# Nanobody design against a Sulfurospirillum DUF309 domain-containing protein

A helical surface that mixes charged and hydrophobic side chains poses two problems at once: a binder has to cover the nonpolar patches, and it has to offer partners to any polar groups it takes away from water. This nanobody (VHH) faced such a surface on a DUF309 domain-containing protein from Sulfurospirillum. All structures and binding effects described here were computed, not measured.

Target sequence: MKKNIEEFSTLLVKDEFVEAHEVLEDLWREWKNTPIKRDESFILKGLINGATALALDKLKREEASKQVWATFLKYEPLIETITSQYTPLYKKAQKLLHVKVANTKIKS

Starting nanobody: EVQLVESGGGLVQAGGSLRLSCAASGSISGFIIIGWYRQAPGKQRVVVASIRSNGSTKYSNSVKGRFTISRDNAKNTVYLQMNSLKPEDTAVYYCWLFDSREGVYWGQGTQVTVSS

Backbone model:
Amino acid sequence: MKKNIEEFSTLLVKDEFVEAHEVLEDLWREWKNTPIKRDESFILKGLINGATALALDKLKREEASKQVWATFLKYEPLIETITSQYTPLYKKAQKLLHVKVANTKIKS
Amino acid sequence: EVQLVESGGGLVQAGGSLRLSCAASGSISGFIIIGWYRQAPGKQRVVVASIRSNGSTKYSNSVKGRFTISRDNAKNTVYLQMNSLKPEDTAVYYCWLFDSREGVYWGQGTQVTVSS
């Protein structure tokens, strides 16, 4: 669990956005079906969508990218409002997504 | 599907007060977390305050002691009482609701402008 979230940020640094999406997807599928983790799974859903938006931008799919980025923004509040041992890792991933998006058409 | 409409924003002098309201089109009693976010020009959205279904509240450090979140389930309305306002509180304020089955709902936002 911690390893997947750390790897997500490592992959974001490398601009490997499809791989970043994939590394969290299995964890998200597990957590959305685990009652005590279900609320926190929406944080993973947001982060996955953030990485997907960056991947779509690299593929020049600007409108799809913006729509998916909006989904990340929709769930982003939960990083601050859901209590988790992984909060520092979520905040690191959040910051990286915003750094990367600044260089894209998503922010234009 | 729940629709959210914020109101109560406006222009106010530093030191003043405003009360924001967020009216929901449906019941808010089932939502796990209800909150307020704000976005200042050129900045990221940040949490201001949240209230959980058990009544517990959380505030960002920048607003602690000045802002109070509350909810009225009978009126399906969430409030943010903002006292001792500062120019750095100038932002668009959004209400939002979270339910683990339906996800997050956002309002369209209300502008708050605090002049010096």

Residues are numbered sequentially along each chain, with no antibody numbering scheme. Every mutation was in the nanobody, and each design was built on and compared with the baseline, the best design up to that point.

## The binding loops, CDR1 to CDR3

Design 1 combined p.Ser50Tyr in CDR2 with p.Ser100Pro in CDR3. The starting nanobody had no reliable placement on the target, so neither serine had known contacts. Computationally, the double mutant bound less favorably than the baseline. It could not be placed either, which left the effects of the added ring and the stiffer backbone unresolved.

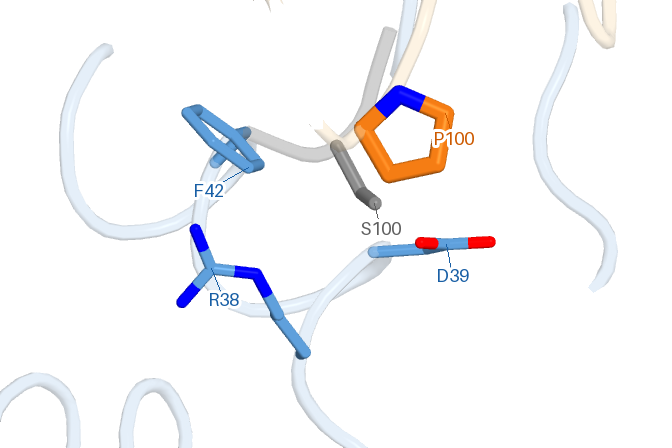
The p.Ser100Pro site with target Arg38, Asp39 and Phe42; in close-ups the old side chain is gray, the new one orange and the target's residues blue. Throughout, dashed lines are the polar contacts of just the one model drawn; the text counts only contacts that most of the models share.

Design 2 paired p.Ile33Asn in CDR1 with p.Ser100Tyr, again at residues without assignable partners. Following these mutations, binding was predicted to be worse. The pose stayed uncertain, so neither the loss of a hydrophobic side chain nor the gain of a bulky one could be blamed.

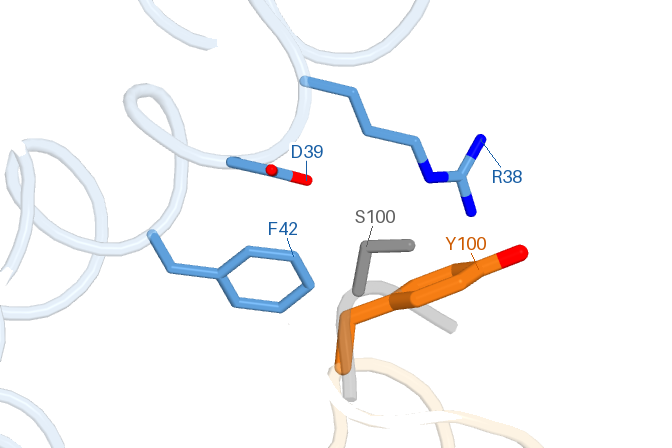
The p.Ser100Tyr site with target Arg38, Asp39 and Phe42.

Design 3 replaced the same residues through p.Ile33Pro and p.Ser100Pro. The prolines seemed to hurt predicted binding. No dependable contacts emerged, although proline restricts the backbone and might have distorted either loop.

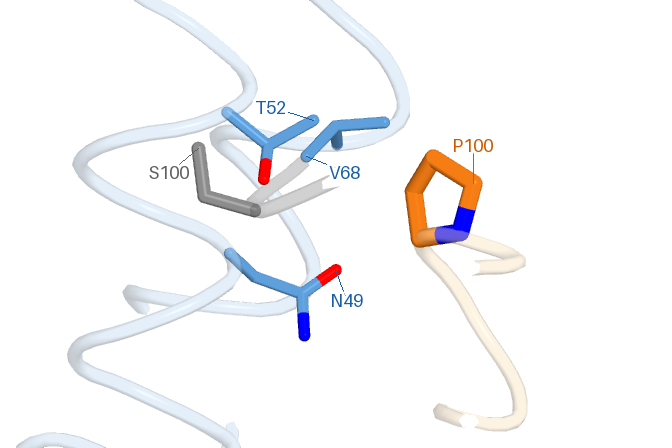
The p.Ser100Pro site, with the old binder laid onto the new pose, and target Asn49, Thr52 and Val68.

Design 4 tried p.Ile33Thr and p.Ser100Asp there, keeping a branched side chain in CDR1 and adding negative charge to CDR3. In the model, it compared unfavorably with the baseline. It had no settled position that could explain why.

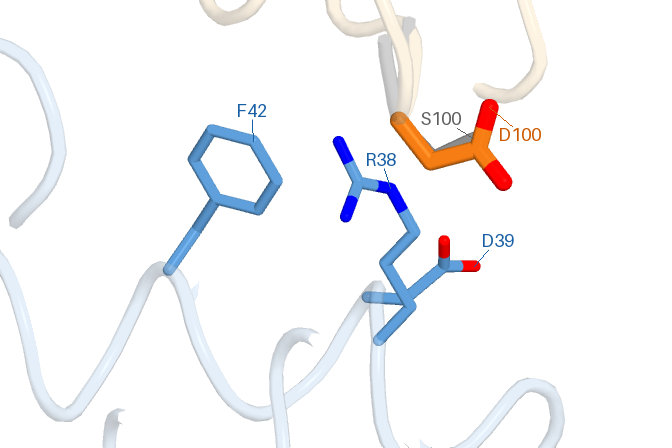
The p.Ser100Asp site with target Arg38, Asp39 and Phe42.

Design 5 carried only p.Gly103Asp, at a CDR3 glycine whose surroundings were still undefined. With this mutation, the target was expected to be bound less well. The aspartate had no identifiable partner, and the cause remained unclear.

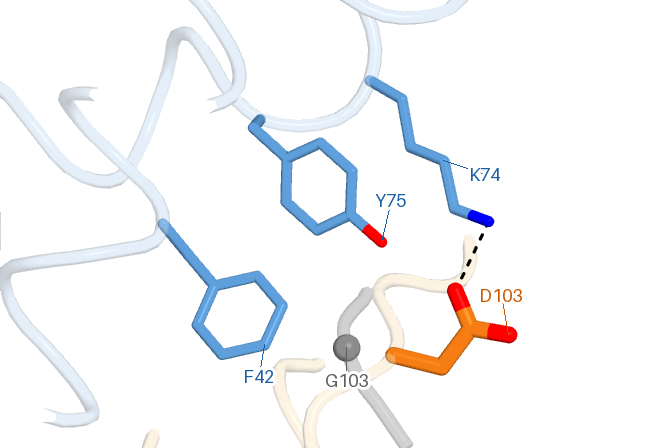
The p.Gly103Asp site with target Phe42, Lys74 and Tyr75.

Design 6 joined p.Ile33Pro to p.Ser50Thr, changing CDR1 and CDR2 residues that had no established contacts. The pair appeared to weaken predicted binding. Again there was no trustworthy pose to interpret.

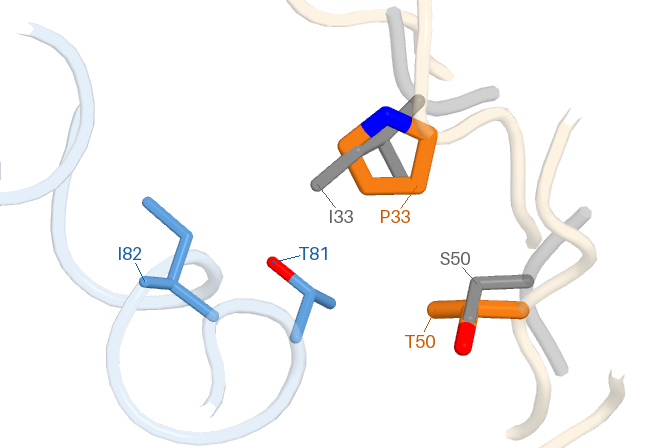
The p.Ile33Pro and p.Ser50Thr sites with target Thr81 and Ile82.

Design 7 introduced p.Ile32Asn, exchanging a CDR1 isoleucine of unknown role for an amide of similar size. Computationally, it bound comparably to the baseline. The nanobody still lacked a defined placement, and the starting sequence was retained.

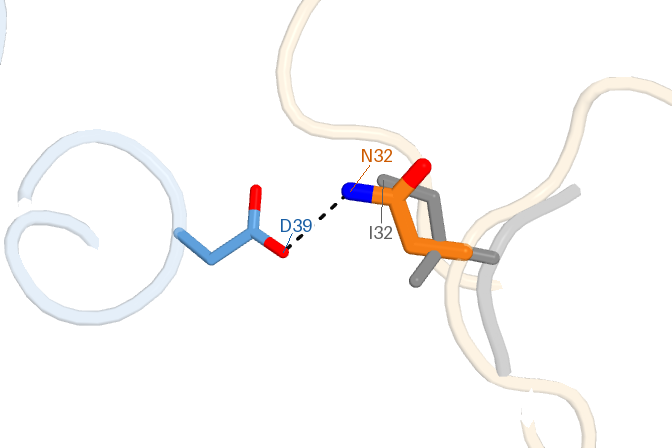
The p.Ile32Asn site with target Asp39.

Design 8 combined p.Asn54Asp in CDR2 with p.Val104Ala in CDR3, neither at a residue with known contacts. Following these mutations, the target was predicted to be bound better, and both entered the baseline. The complex now had a credible pose, in which Ala104 lay against target Lys74 and Tyr75 while Asp54 made no consistent contact. A lone methyl group may have let CDR3 sit closer to the helix than the branched valine allowed, though the two mutations were never separated.

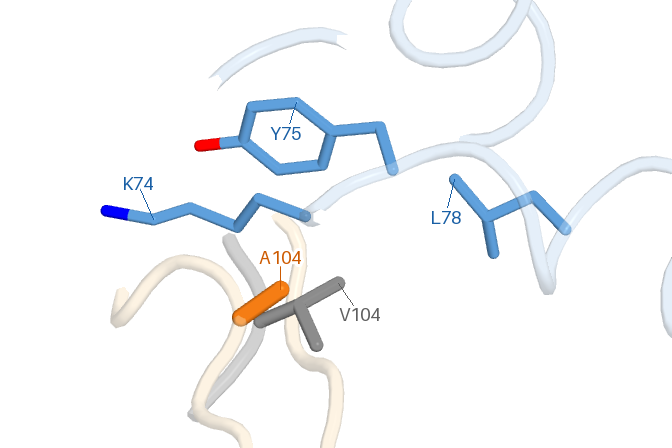
The p.Val104Ala site with target Lys74, Tyr75 and Leu78.

## Contacts along the target helices

Design 9 made p.Ser50Arg and p.Ser100Ala. Ser50 had only grazed target Thr81, whereas Ser100 had rested on target Arg38 and Phe42 and hydrogen-bonded to Asp39. The pair seemed to hurt predicted binding badly, and the pose became unreliable. A long, charged arginine may have been hard to fit beside Thr81, or the small polar side chain at position 100 may have been missed.

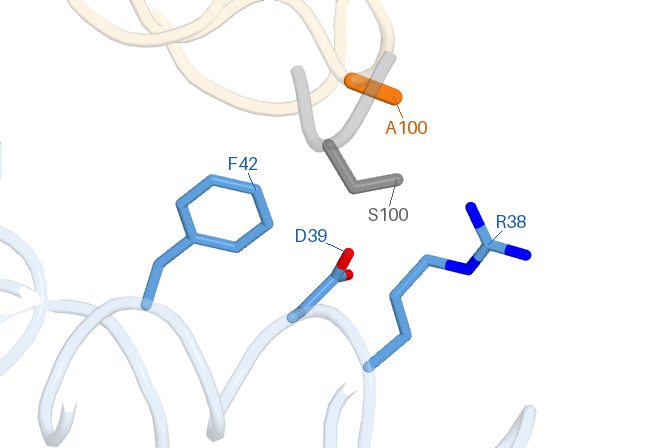
The p.Ser100Ala variant laid onto the earlier design's pose, with target Arg38, Asp39 and Phe42.

Design 10 combined p.Trp96Leu and p.Ala104Tyr in CDR3. Trp96 had covered target Pro77 and Leu78 and hydrogen-bonded to the backbone of Lys74, while Ala104 had touched Lys74 and Tyr75. Computationally, this design bound far less favorably than the baseline. It could no longer be placed with confidence. Leucine lacks both the broad face and the ring NH of tryptophan, and tyrosine probably crowded a spot that had suited alanine, so either could have been responsible.

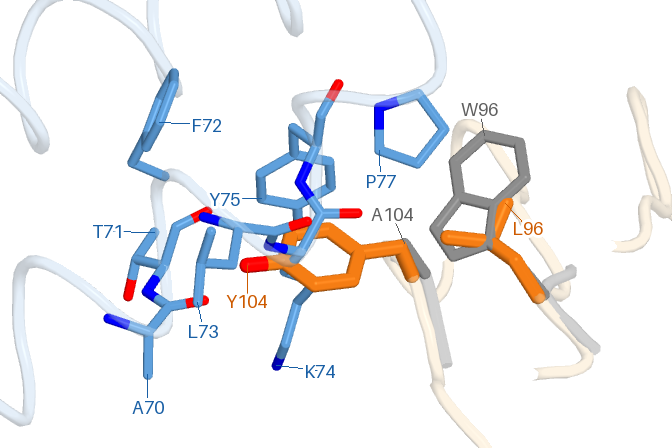
The p.Ala104Tyr and p.Trp96Leu variant laid onto the earlier design's pose, with target residues Ala70 through Tyr75 and Pro77.

Design 11 carried p.Phe98Pro and p.Gly103Asn. Phe98, in CDR3, had nestled among target Asp39, Phe42, Tyr75 and Leu78, while Gly103 had just brushed Tyr75. After these mutations, binding was predicted to be much worse, with no dependable pose. The phenyl ring had bridged two helical stretches of the target, so its removal was the likelier cause, although losing the flexible glycine could also have mattered.

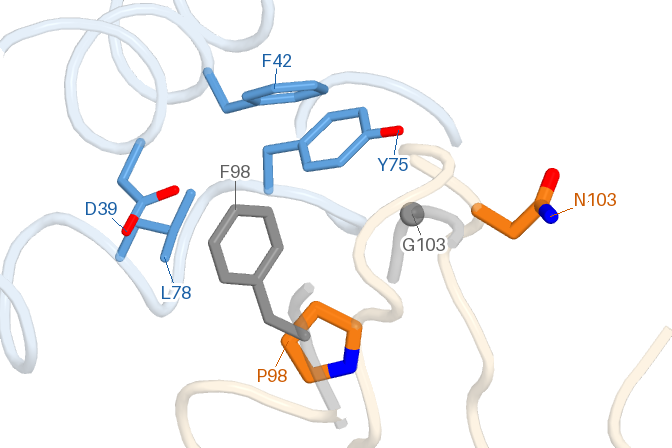
The p.Phe98Pro and p.Gly103Asn variant laid onto the earlier design's pose, with target Asp39, Phe42, Tyr75 and Leu78.

Design 12 repeated p.Ile32Asn on the current baseline, where Ile32 pressed against target Asp39. This time it seemed to help predicted binding greatly, and it was carried forward. Asn32 hydrogen-bonded to Asp39, probably a better match for a carboxylate than a hydrocarbon that shields the charge and offers nothing in return. Elsewhere, binder Ser100 gave up its hydrogen bond to Asp39, and the backbone of framework Val47 gained one to target Glu80. The contrast with design 7 suggested that the amide paid off only once the rest of the nanobody held it beside its partner.

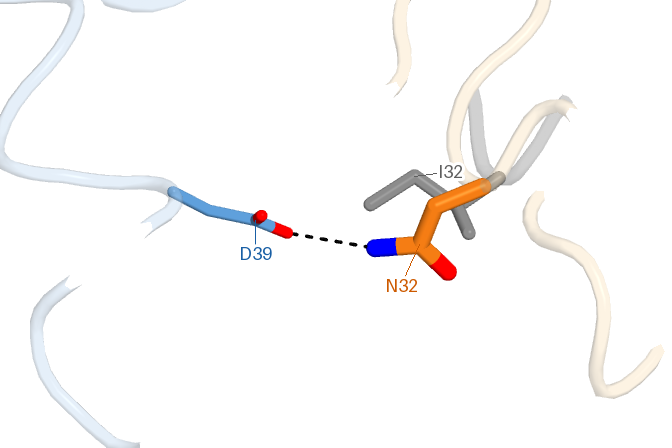
The p.Ile32Asn site with target Asp39.

## The CDR3 aromatics and their neighbors

Design 13 paired p.Trp96Phe with p.Ser100Tyr. Trp96 had kept its hydrogen bond to the target Lys74 backbone and its packing on Pro77 and Leu78, and Ser100 had lain against target Arg38 and Phe42. In the model, the pair compared very unfavorably with the baseline, and the placement grew uncertain. Phenylalanine is aromatic but, like leucine, cannot donate that hydrogen bond. Tyrosine may also have been too bulky for position 100.

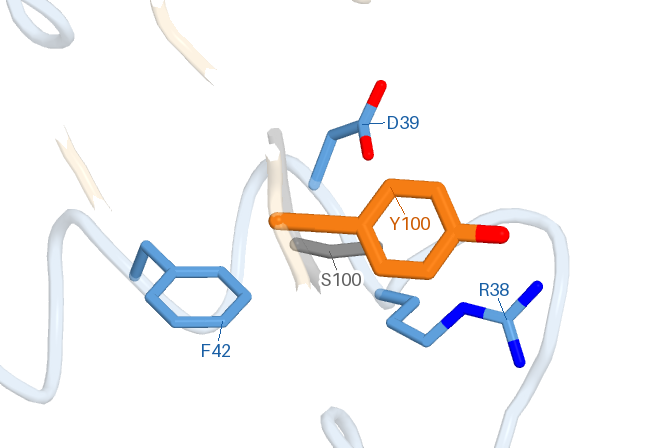
The p.Ser100Tyr site with target Arg38, Asp39 and Phe42.

Design 14 made p.Phe98Val and p.Gly103Trp, replacing the ring amid target Asp39, Phe42, Tyr75 and Leu78 and the glycine at the edge of Tyr75. Following these mutations, the target was expected to be bound far less well. No reliable pose remained. Valine was probably too short to span the patch, and a large ring elsewhere in the loop did not appear to compensate.

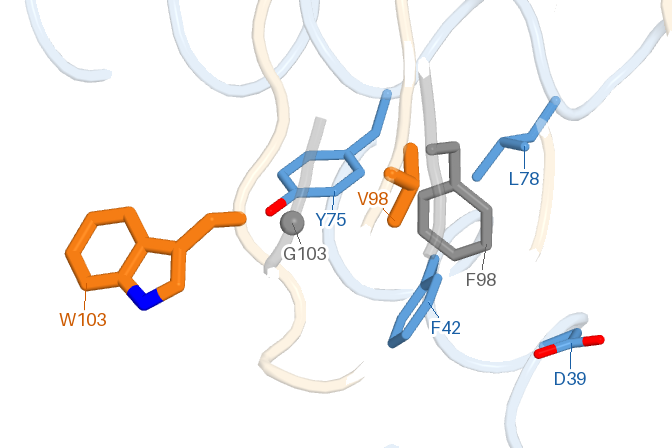
The p.Phe98Val and p.Gly103Trp sites with target Asp39, Phe42, Tyr75 and Leu78.

Design 15 combined p.Ile33Thr with p.Phe98Leu. Ile33 had packed against Thr81 and Ile82, where the target helix gives way to a loop, and Phe98 had occupied the patch around target Phe42. The pair appeared to weaken predicted binding sharply, leaving the pose undefined. Both mutations reduced nonpolar surface, which may have loosened the two contacts together.

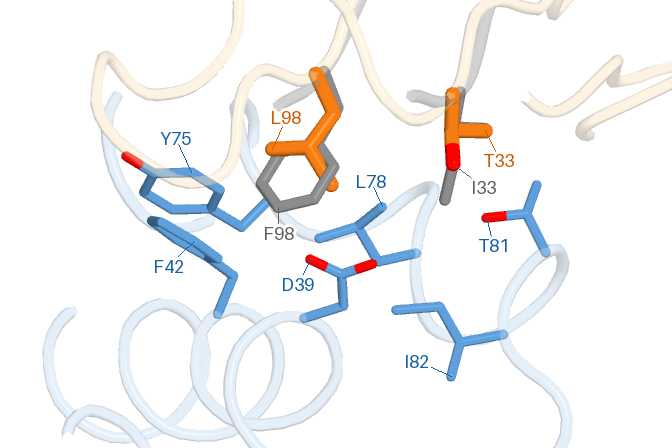
The p.Phe98Leu and p.Ile33Thr sites with target Asp39, Phe42, Tyr75, Leu78, Thr81 and Ile82.

Design 16 enlarged the ring beside target Phe42 and Leu78 with p.Phe98Trp, and changed the glycine near target Tyr75 with p.Gly103Arg. Computationally, it bound much less favorably than the baseline. It too had no convincing placement. The indole may have overfilled the site, while arginine would have brought positive charge near target Lys74.

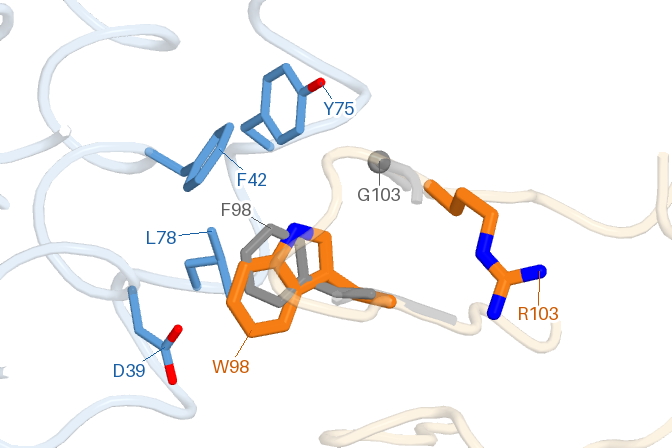
The p.Phe98Trp and p.Gly103Arg sites with target Asp39, Phe42, Tyr75 and Leu78.

## The polar groups around CDR3

Design 17 carried p.Asp99Ser and p.Gly103Asp. Asp99 had made no persistent target contact, and Gly103 had only skimmed target Tyr75. With both mutations, binding was predicted to be better, and this became the baseline. Asp103 formed a salt bridge with target Lys74 and both packed against and hydrogen-bonded to Tyr75, while Ser99 had no steady partner. In effect, the loop's negative charge had moved to where the target could pair with it, which plausibly explained the gain. However, p.Gly103Asp alone had fared worse in design 5, so any benefit apparently depended on the established pose, on Ser99, or on both.

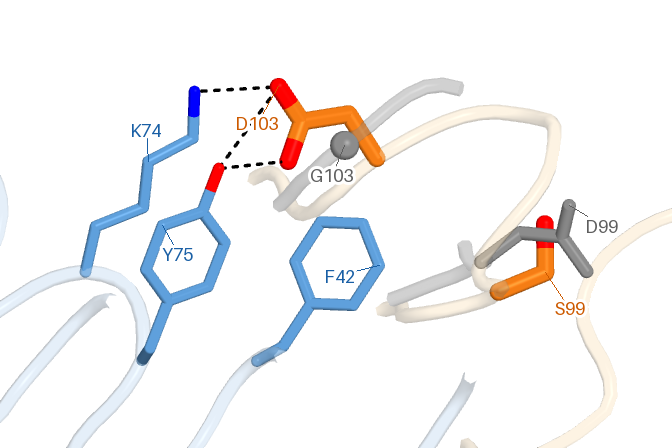
The p.Gly103Asp and p.Asp99Ser sites with target Phe42, Lys74 and Tyr75.

Design 18 combined p.Asn32Lys and p.Phe98Tyr. Asn32 had hydrogen-bonded to target Asp39, and Phe98 had packed on Asp39, Phe42 and Leu78. The pair seemed to hurt predicted binding severely. Yet Lys32 lay against Asp39 and formed a salt bridge with it, and Tyr98 kept the ring's packing while adding a hydrogen bond to the same aspartate.

Farther away, framework Arg45 lost its salt bridge with target Glu76, along with its packing and backbone hydrogen bond at Leu73. Framework Trp106 picked up a hydrogen bond to the Leu73 backbone and contact with Pro77. Fitting two longer side chains around Asp39 may have shifted the nanobody, costing more at the framework than the new bonds returned.

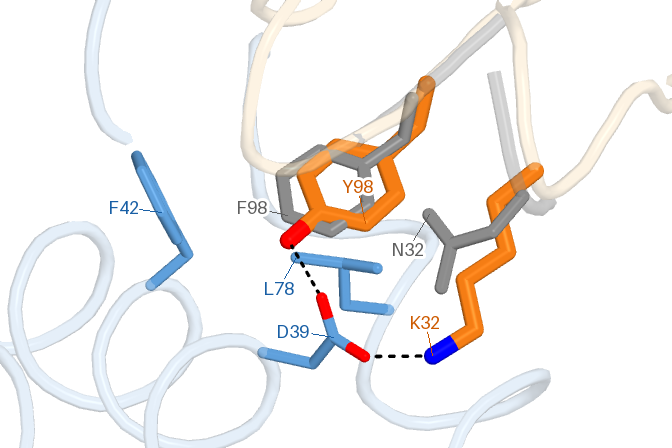
The p.Phe98Tyr and p.Asn32Lys sites with target Asp39, Phe42 and Leu78.

Design 19 made p.Trp96Asp and p.Phe98Asn. The two rings had covered target Asp39, Phe42, Pro77 and Leu78, with Trp96 also bonded to the Lys74 backbone. Computationally, this design bound far less favorably than the baseline, and its placement was uncertain. Short polar side chains probably left the hydrophobic surface uncovered, and aspartate could not ordinarily replace the indole as a hydrogen-bond donor.

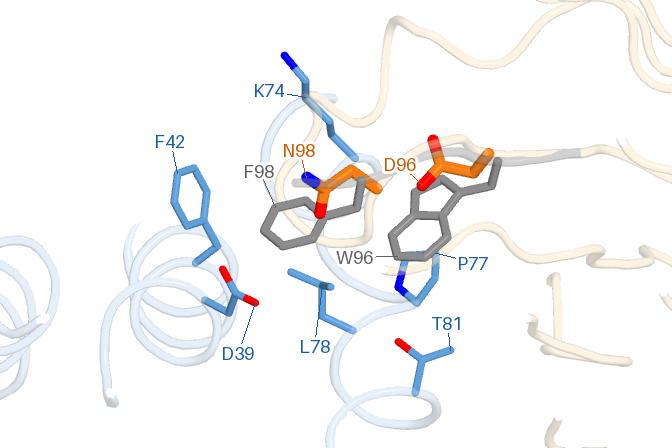
The p.Phe98Asn and p.Trp96Asp variant laid onto the earlier design's pose, with target Asp39, Phe42, Lys74, Pro77, Leu78 and Thr81.

## The whole interface

Design 17 was the best overall, carrying p.Ile32Asn, p.Asn54Asp, p.Asp99Ser, p.Gly103Asp and p.Val104Ala. It was predicted to bind far better than the starting nanobody, with a confidently modelled interface.

Final nanobody: EVQLVESGGGLVQAGGSLRLSCAASGSISGFNIIGWYRQAPGKQRVVVASIRSDGSTKYSNSVKGRFTISRDNAKNTVYLQMNSLKPEDTAVYYCWLFSSREDAYWGQGTQVTVSS

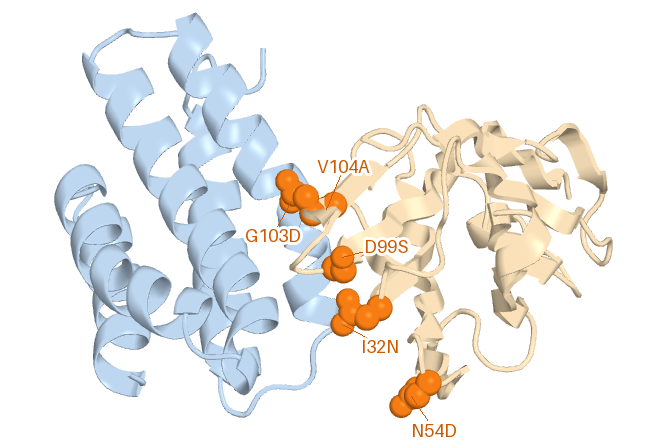
The whole final complex, with the target in pale blue, the binder in pale orange and the side chains that differ from the start as orange spheres.

The predictions favored an aromatic center on target Phe42, Pro77 and Leu78, supplied by binder Trp96 and Phe98, with the tryptophan also bonding to the target Lys74 backbone. Every design that altered either ring fared far worse, though each carried a second mutation.

Around that center, they favored short, well-matched side chains. The clearest case was a neutral amide at binder position 32 facing target Asp39, the only gain traced to a single mutation. Target Lys74 and Tyr75 suited an aspartate at binder position 103 and a small residue at 104. Binder Ser100 fitted against target Arg38 and Phe42, while Ile33 and Ser50 met the Thr81 and Ile82 edge.

The modelled interface also included residues that were never varied. Framework Arg45 engaged target Leu73 and Glu76, Val47 lay across Pro77, Glu80 and Thr81, Gln44 touched His98, and Trp106 rested on Lys74. From CDR2, Arg52 and Lys58 hydrogen-bonded to the target backbone at Thr81 and Glu80, respectively.

On the evidence of paired mutations, the predictions argued against replacing either central ring, making position 33 polar, putting proline into the loops, or adding bulk at positions 50, 100 and 104. They also disfavored extra bonds to target Asp39 when those came at the expense of the framework's hold on Leu73 and Glu76.